Designing a minibinder against a VapC toxin

The target is a VapC family toxin from a type II toxin-antitoxin system in Bacteroidota. Its binding site spans helices, loops and a strand, mixing hydrophobic side chains with polar and charged ones.

Target sequence: MSNYLLDTHVALWLLFDVDKIPNSTLQEIKNLDNEIYISAVSFWEISIKYSLNKLDLNKLNVSELPQIFKEQGYKLLPLNVDDTASFWELKSVYHKDPFDRILIWQAIKNNFTLISNDVNMSPYRTEGLQLIW

The starting minibinder, 87 residues long: SEEEVFREAVERLEELLEDFREGKLTPEEANEELKRIFEEAKEGLSSKAARKLYAVARKVEKAMYREAKARGLEGVEELFDFFFPFQ

Modelled complex:
Amino acid sequence: MSNYLLDTHVALWLLFDVDKIPNSTLQEIKNLDNEIYISAVSFWEISIKYSLNKLDLNKLNVSELPQIFKEQGYKLLPLNVDDTASFWELKSVYHKDPFDRILIWQAIKNNFTLISNDVNMSPYRTEGLQLIW
Amino acid sequence: SEEEVFREAVERLEELLEDFREGKLTPEEANEELKRIFEEAKEGLSSKAARKLYAVARKVEKAMYREAKARGLEGVEELFDFFFPFQ
């Protein structure tokens, strides 16, 4: 049994472009022994991009996404006070996207494996990030 | 009607789970029947209704998987592989 956390792009690809996800990764997401999480941070990032007209959700409103993912069997990971207050413990700054960094921190803190194809996340393995693609 | 298609599919899914719990189907037969119920119903459903039916079907799949695991049945982890990409 594994606990996976999706990065924001992977969550969107599961809805709109599943062919961008490698078959081996998709098999892990489909496996009923595994729990798949989507962070509140991802919905915040999506909401910002949607409001700036930088993201097309194929006629869906961004507010519909949490319920859609729940209906599909995914778990929603809240962003709580301890997650945000402990963020200073993530010492390395290999890139500056705050959404990615807090998502990485949540994965480390919860001992979840992050699913992402972003090569800029690999250096965070030295701080305990587990990462697959 | 779309409502009738949806209700009939849910009833079939509930019957499938009960039949599986009673030992009337192997895990392989149950998985095949789950997929059949969903695909047949999907043809008569809007995208929104199909997403809701998928949620019901996934709950039934998980319940059957847990039942199979509780019985000590082998090889079920790879057998239950129902998945529906969204549009």

Every structure and every effect on binding described here is computed rather than measured. Mutations are always in the binder, and each round is compared with the working design, the best one so far.

Round 1. Does A55Q+Y65K improve complementarity with the target?

Result: No, predicted binding worsens. In binder helix 3, A55 originally rests against target E71, while Y65 lies against target L32 and D33 and hydrogen bonds to D33. The variant cannot be placed reliably, so neither mutation can be singled out.

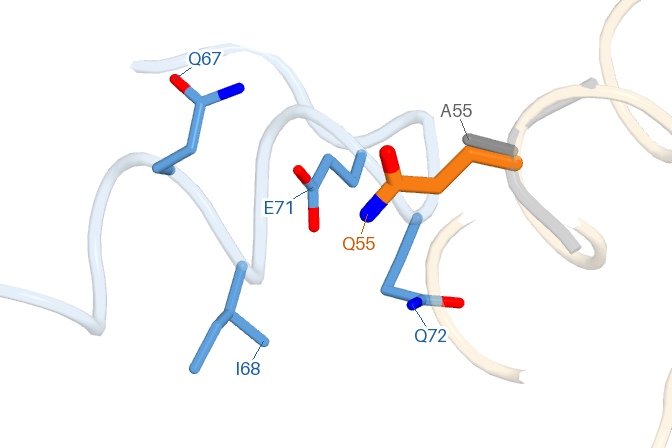
A55Q overlaid on the earlier pose near target E71 and Q72, with the old side chain gray, the new one orange and target residues blue. Each close-up shows one of several predicted models, with close polar atoms joined by dashes; the text counts only contacts that most of the models share.

Round 2. Is K52F+F83M likely to make the binder stickier?

Result: No, it is predicted to be less sticky. K52 in binder helix 3 only grazes target E71, but F83 in the binder's tail loop sits against target V18, L26 and K30. Losing that ring may be the cost, though the new pose is uncertain.

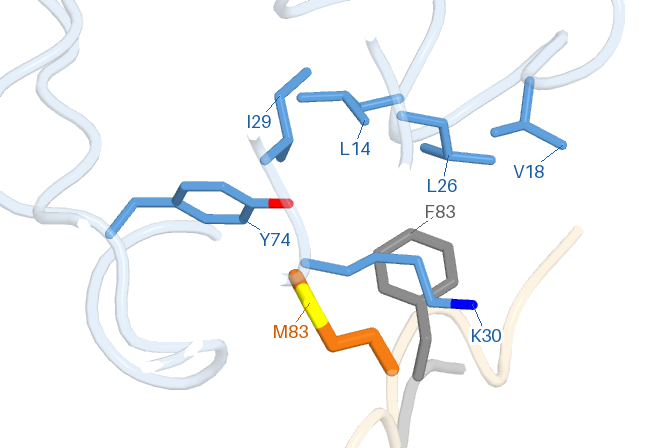
F83M near target V18, L26 and K30.

Round 3. True or false: with R58M+F80Y, the binder no longer binds as well as the working design.

Result: True, it is modelled to bind less well. Binder R58, in helix 3, brushes target L32 and Q72, and binder F80, in helix 4, brushes the same leucine. Such light contacts do not explain the loss, and the variant has no dependable pose.

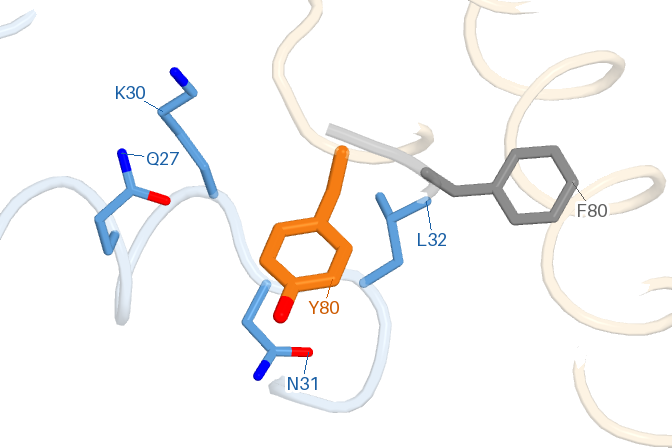
F80Y near target K30, N31 and L32.

Round 4. Could you say whether F86E is a favourable change?

Result: No, it is predicted to be unfavourable. F86, in the binder's tail, leans on target L15. A charged glutamate probably suits that hydrophobic neighbour poorly, although its placement is unresolved.

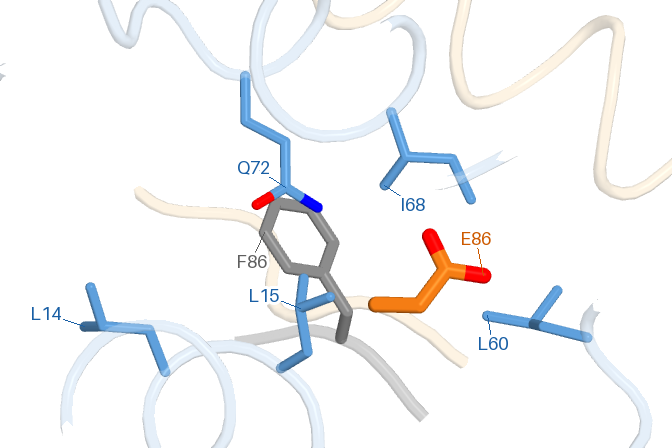
F86E near target L15, L60 and I68.

Round 5. In your view, is Y65Q+D81G a gain or a loss for binding?

Result: Seemingly a loss, as computed. The binder gives up the ring that covers target L32 and D33, plus a helix 4 aspartate that skims target K30. Glycine may also loosen that helix, but there is no trustworthy pose to inspect.

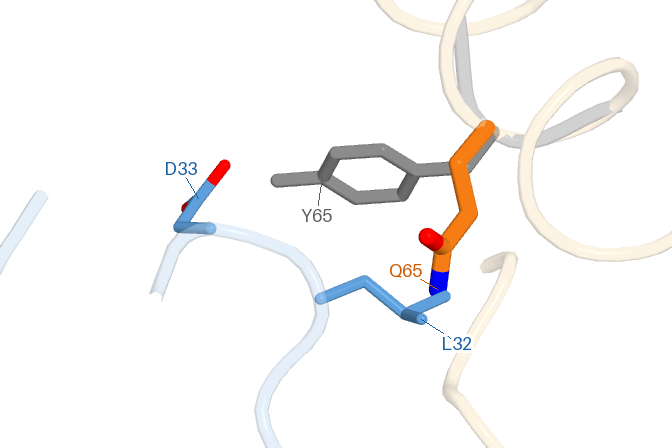
Y65Q overlaid on the earlier pose beside target L32 and D33.

Round 6. With Y54G+F83Y, does the binder become less sticky?

Result: No, it is predicted to be about equally sticky, and the pair is not kept. Position 54, in binder helix 3, loses its contact with target Q72, which binder F84 now meets through packing and a backbone hydrogen bond. Binder Y83 retains target V18 and K30 and trades L26 for L14, hydrogen bonding to its backbone. Gains and losses may cancel.

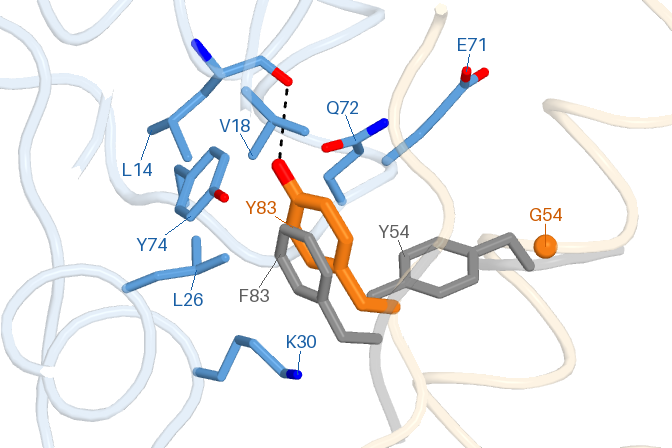
Y54G and F83Y with target L14, V18, K30 and Q72.

Round 7. Does F86M improve the fit at the interface?

Result: No, predicted binding is essentially unchanged, so the starting design stays. Methionine keeps the contact with target L15 and also reaches I68. Set beside the glutamate result, this suggests that hydrophobic character matters more here than a ring.

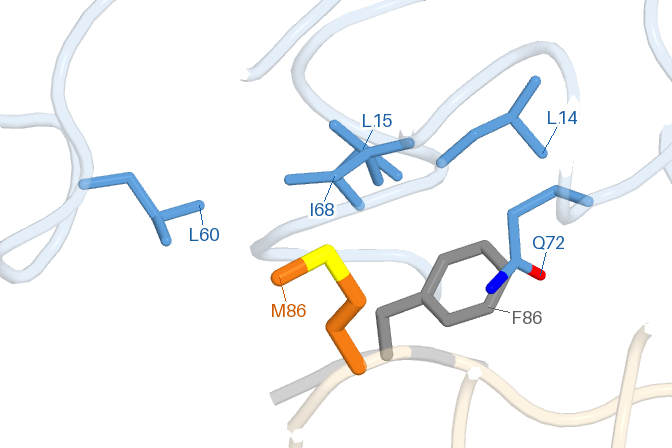
F86M near target L15 and I68.

Round 8. Is E61V likely to make the binder stickier?

Result: Yes, it is predicted to be stickier, and E61V enters the working design. In binder helix 3, valine touches target L32 more lightly than glutamate does, while binder R58 gains contact with target G73. The benefit may come from removing a negative charge beside a leucine and near acidic target D33.

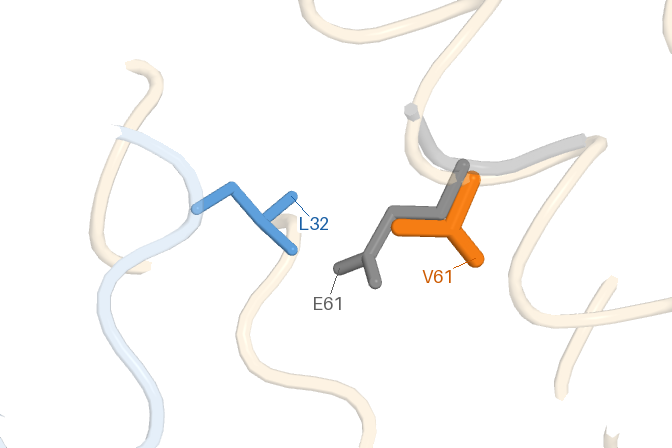
E61V beside target L32.

Round 9. True or false: with Y65H+F80N, the binder no longer binds as well as the working design.

Result: False, it is predicted to bind far better, and both mutations are carried forward. Binder H65 still covers target L32 and D33, without tyrosine's hydrogen bond. Where binder F80 makes only glancing contact, N80 nestles against target N31 and hydrogen bonds to the backbone of L32, plausibly anchoring that target loop. Binder V61, K69 and F83 also gain packing against target L32, D33 and L26, respectively. This round alone cannot divide the credit.

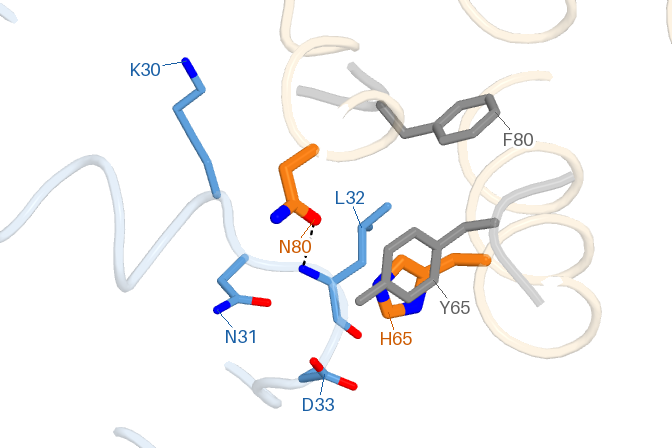
Y65H and F80N with target N31, L32 and D33.

Round 10. Could you say whether F84Y+F86L is favourable for binding?

Result: Yes, it is computed to be favourable, and both tail mutations join the working design. Binder position 84 grazes target Q72 with either ring. Binder F86 by now contacts target L15, F16, L60 and I68, and leucine keeps all but L60. These contacts do not explain the gain.

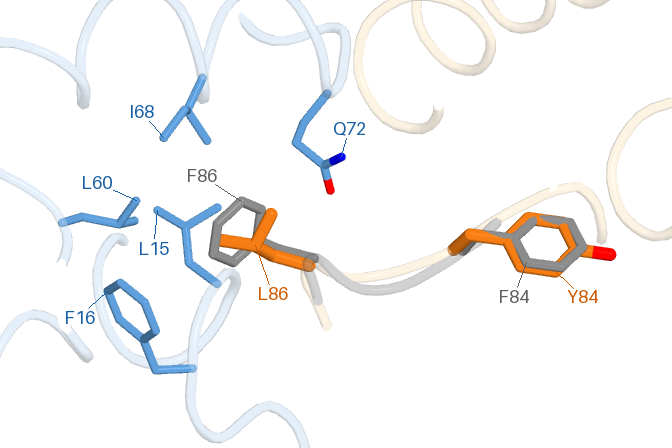
F84Y and F86L with target L15, F16, I68 and Q72.

Round 11. Would you call D81Q a gain or a loss?

Result: Seemingly a wash in the prediction, so binder D81 stays. Glutamine turns a faint contact with target K30 into a hydrogen bond, and binder F83 picks up target V18. A surface hydrogen bond competes with water, which may be why it adds so little.

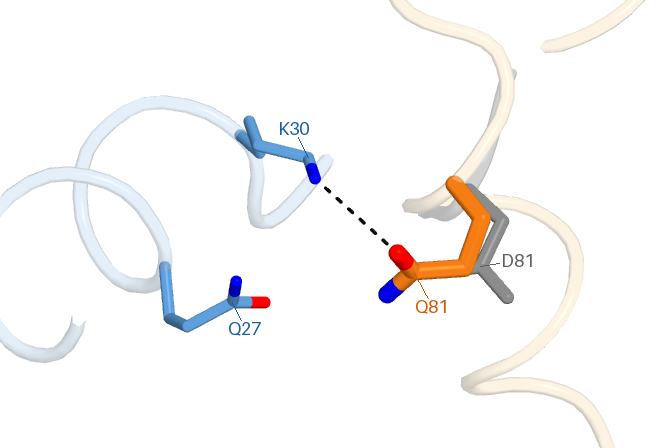
D81Q near target Q27 and K30.

Round 12. With R51Q+K52N, does the binder become less sticky?

Result: Yes, it is predicted to be far less sticky. R51, in binder helix 3, lies along target I68 and forms a salt bridge with target E71. Glutamine loses the bridge and most of the packing, while binder position 52 stays marginal. Losing the long, positive arginine is the likelier cause, though it is not tested alone.

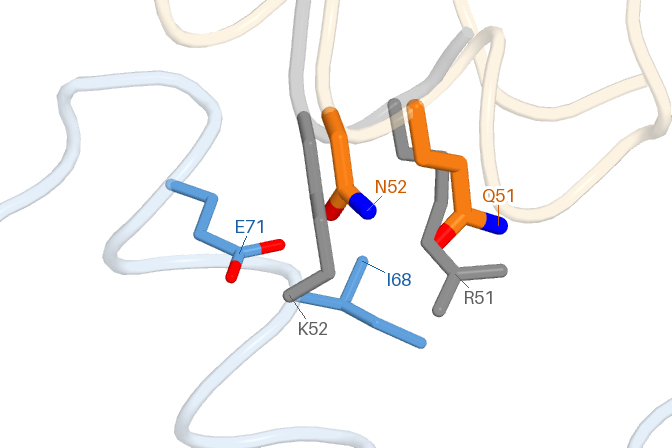
R51Q and K52N near target I68 and E71.

Round 13. Does Y54Q improve complementarity with the target?

Result: No, modelled binding worsens. Tyrosine's packing against target Q72 gives way to a hydrogen bond, and binder R58 and F83 gain contact with target G73 and V18. The broad ring seems to be worth more, so its removal in round 6 may be offset by the other changes there.

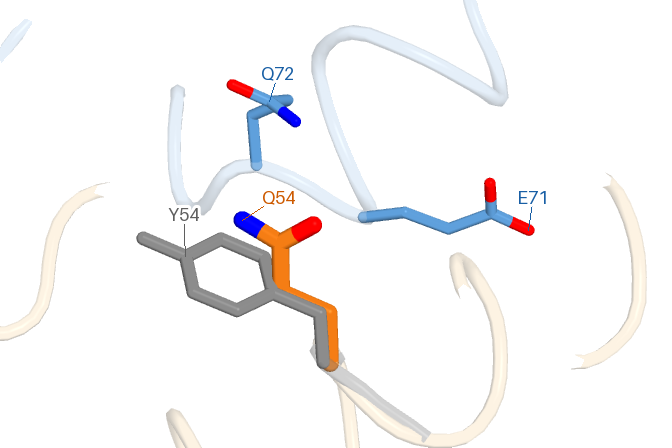
Y54Q near target E71 and Q72.

Round 14. Is H65Y likely to make the binder stickier?

Result: No, predicted stickiness is about the same, and binder H65 stays. Either ring covers target L32 and D33, and a new contact between binder P85 and target V18 brings no evident benefit. Since restoring tyrosine costs nothing apparent, F80N probably drives the gain in round 9.

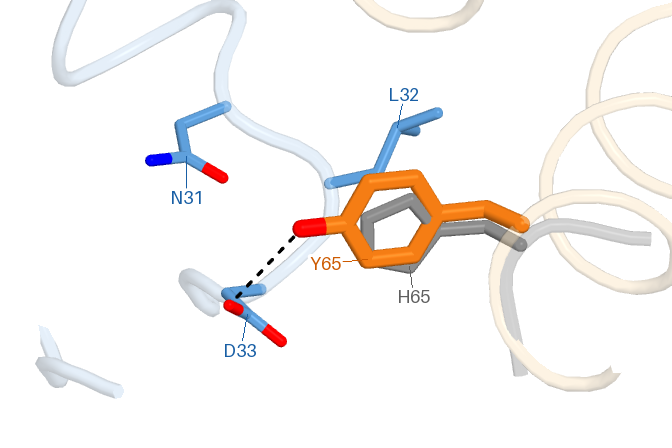
H65Y near target N31, L32 and D33.

Round 15. True or false: with A55V+K62E, the binder no longer binds as well as the working design.

Result: True, predicted binding is much weaker. Valine, like alanine, rests on target E71, but reversing the charge at position 62 in binder helix 3 breaks a salt bridge with target E35. Packing on target D33, L26 and F16 is lost too, despite new contacts elsewhere. Repulsion between the glutamates is a plausible cause, though valine may contribute.

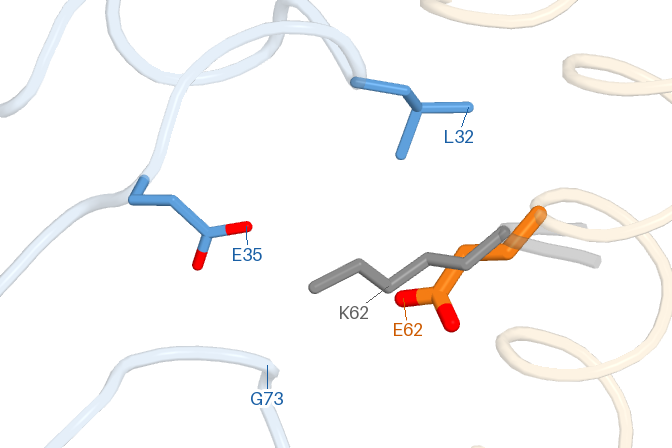
K62E near target L32, E35 and G73.

Round 16. Could you say whether A55N is a favourable change?

Result: It is computed to be neutral, and binder A55 stays. Asparagine sits against target E71 as alanine does. This tolerance hints that the partner mutations matter more in rounds 1 and 15, without clearing glutamine or valine.

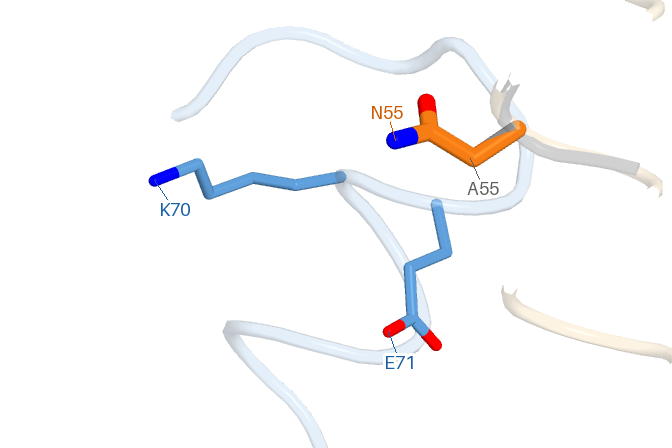
A55N near target K70 and E71.

Round 17. In your view, is N80L a gain or a loss?

Result: Seemingly a large loss in predicted binding. Leucine cannot make asparagine's hydrogen bond to the backbone of target L32, and it only skims target K30, N31 and L32. New hydrogen bonds elsewhere do not compensate. As the two side chains are similar in size, the polar amide appears to be what counts.

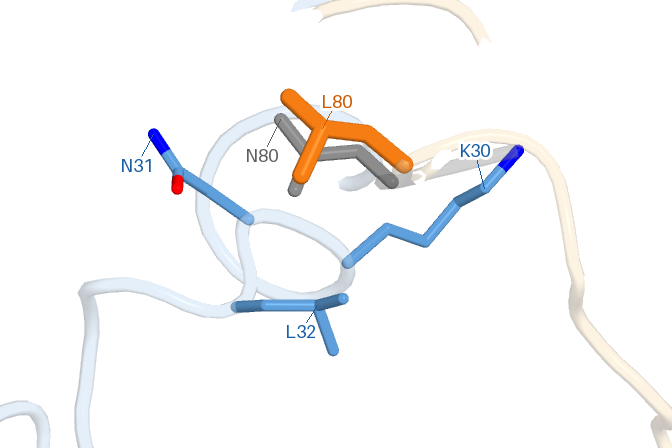
N80L near target K30, N31 and L32.

Round 18. With D81E+F83G, does the binder become less sticky?

Result: Yes, it is modelled as far less sticky. Binder E81 gains a salt bridge with target K30, but glycine removes the ring that lies against target L26 and K30. Binder L86 also loses target L15 and F16, suggesting that F83 helps seat the whole tail.

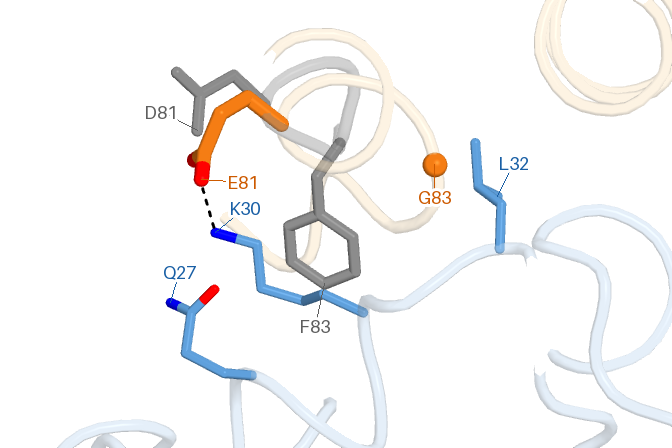
D81E and F83G near target Q27, K30 and L32, with the old binder overlaid on the new pose.

Round 19. Does H65R+D81Y improve the fit at the interface?

Result: No, predicted binding worsens sharply. Binder R65 keeps target L32 and forms a salt bridge with target D33, while binder Y81 loses aspartate's light touch on target K30. The pose shifts, costing binder K62 its bridge to target E35, and binder K69 and N80 their packing on target D33 and N31. Either mutation could cause the shift.

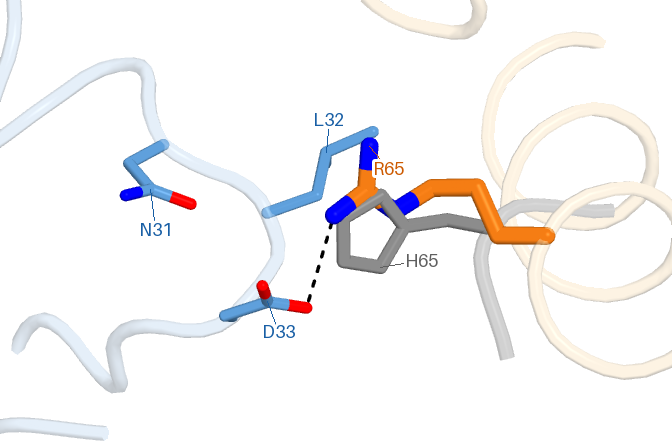
H65R near target N31, L32 and D33.

The best design is the one from round 10, carrying E61V+Y65H+F80N+F84Y+F86L. It is predicted to bind far better than the start, and its interface is modelled with confidence.

Final sequence: SEEEVFREAVERLEELLEDFREGKLTPEEANEELKRIFEEAKEGLSSKAARKLYAVARKVVKAMHREAKARGLEGVEELNDFFYPLQ

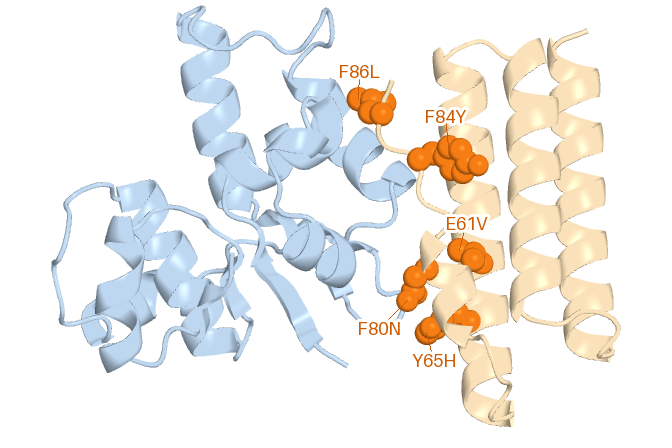
The final complex, with the target pale blue, the binder pale orange and side chains that differ from the start as orange spheres.

The predictions favour a binder that grips the target loop from N31 to D33. That means asparagine at binder position 80 to hydrogen bond with the backbone, histidine or tyrosine at 65, and valine rather than glutamate at 61. Along helix 3, positive R51, K62 and K69 pair with target E71, E35 and D33, and the ring of binder Y54 covers target Q72. In the tail, the predictions favour an aromatic residue at 83 against target L26 and K30, and a hydrophobic one at 86 against target L15, F16 and I68.

They disfavour a hydrophobic residue at binder position 80, an acid at 86, and variants that strip the positive charge from 51 or 62 or the ring from 65 or 83. An added hydrogen bond or salt bridge is no guarantee of better predicted binding, especially when existing packing is lost along the way.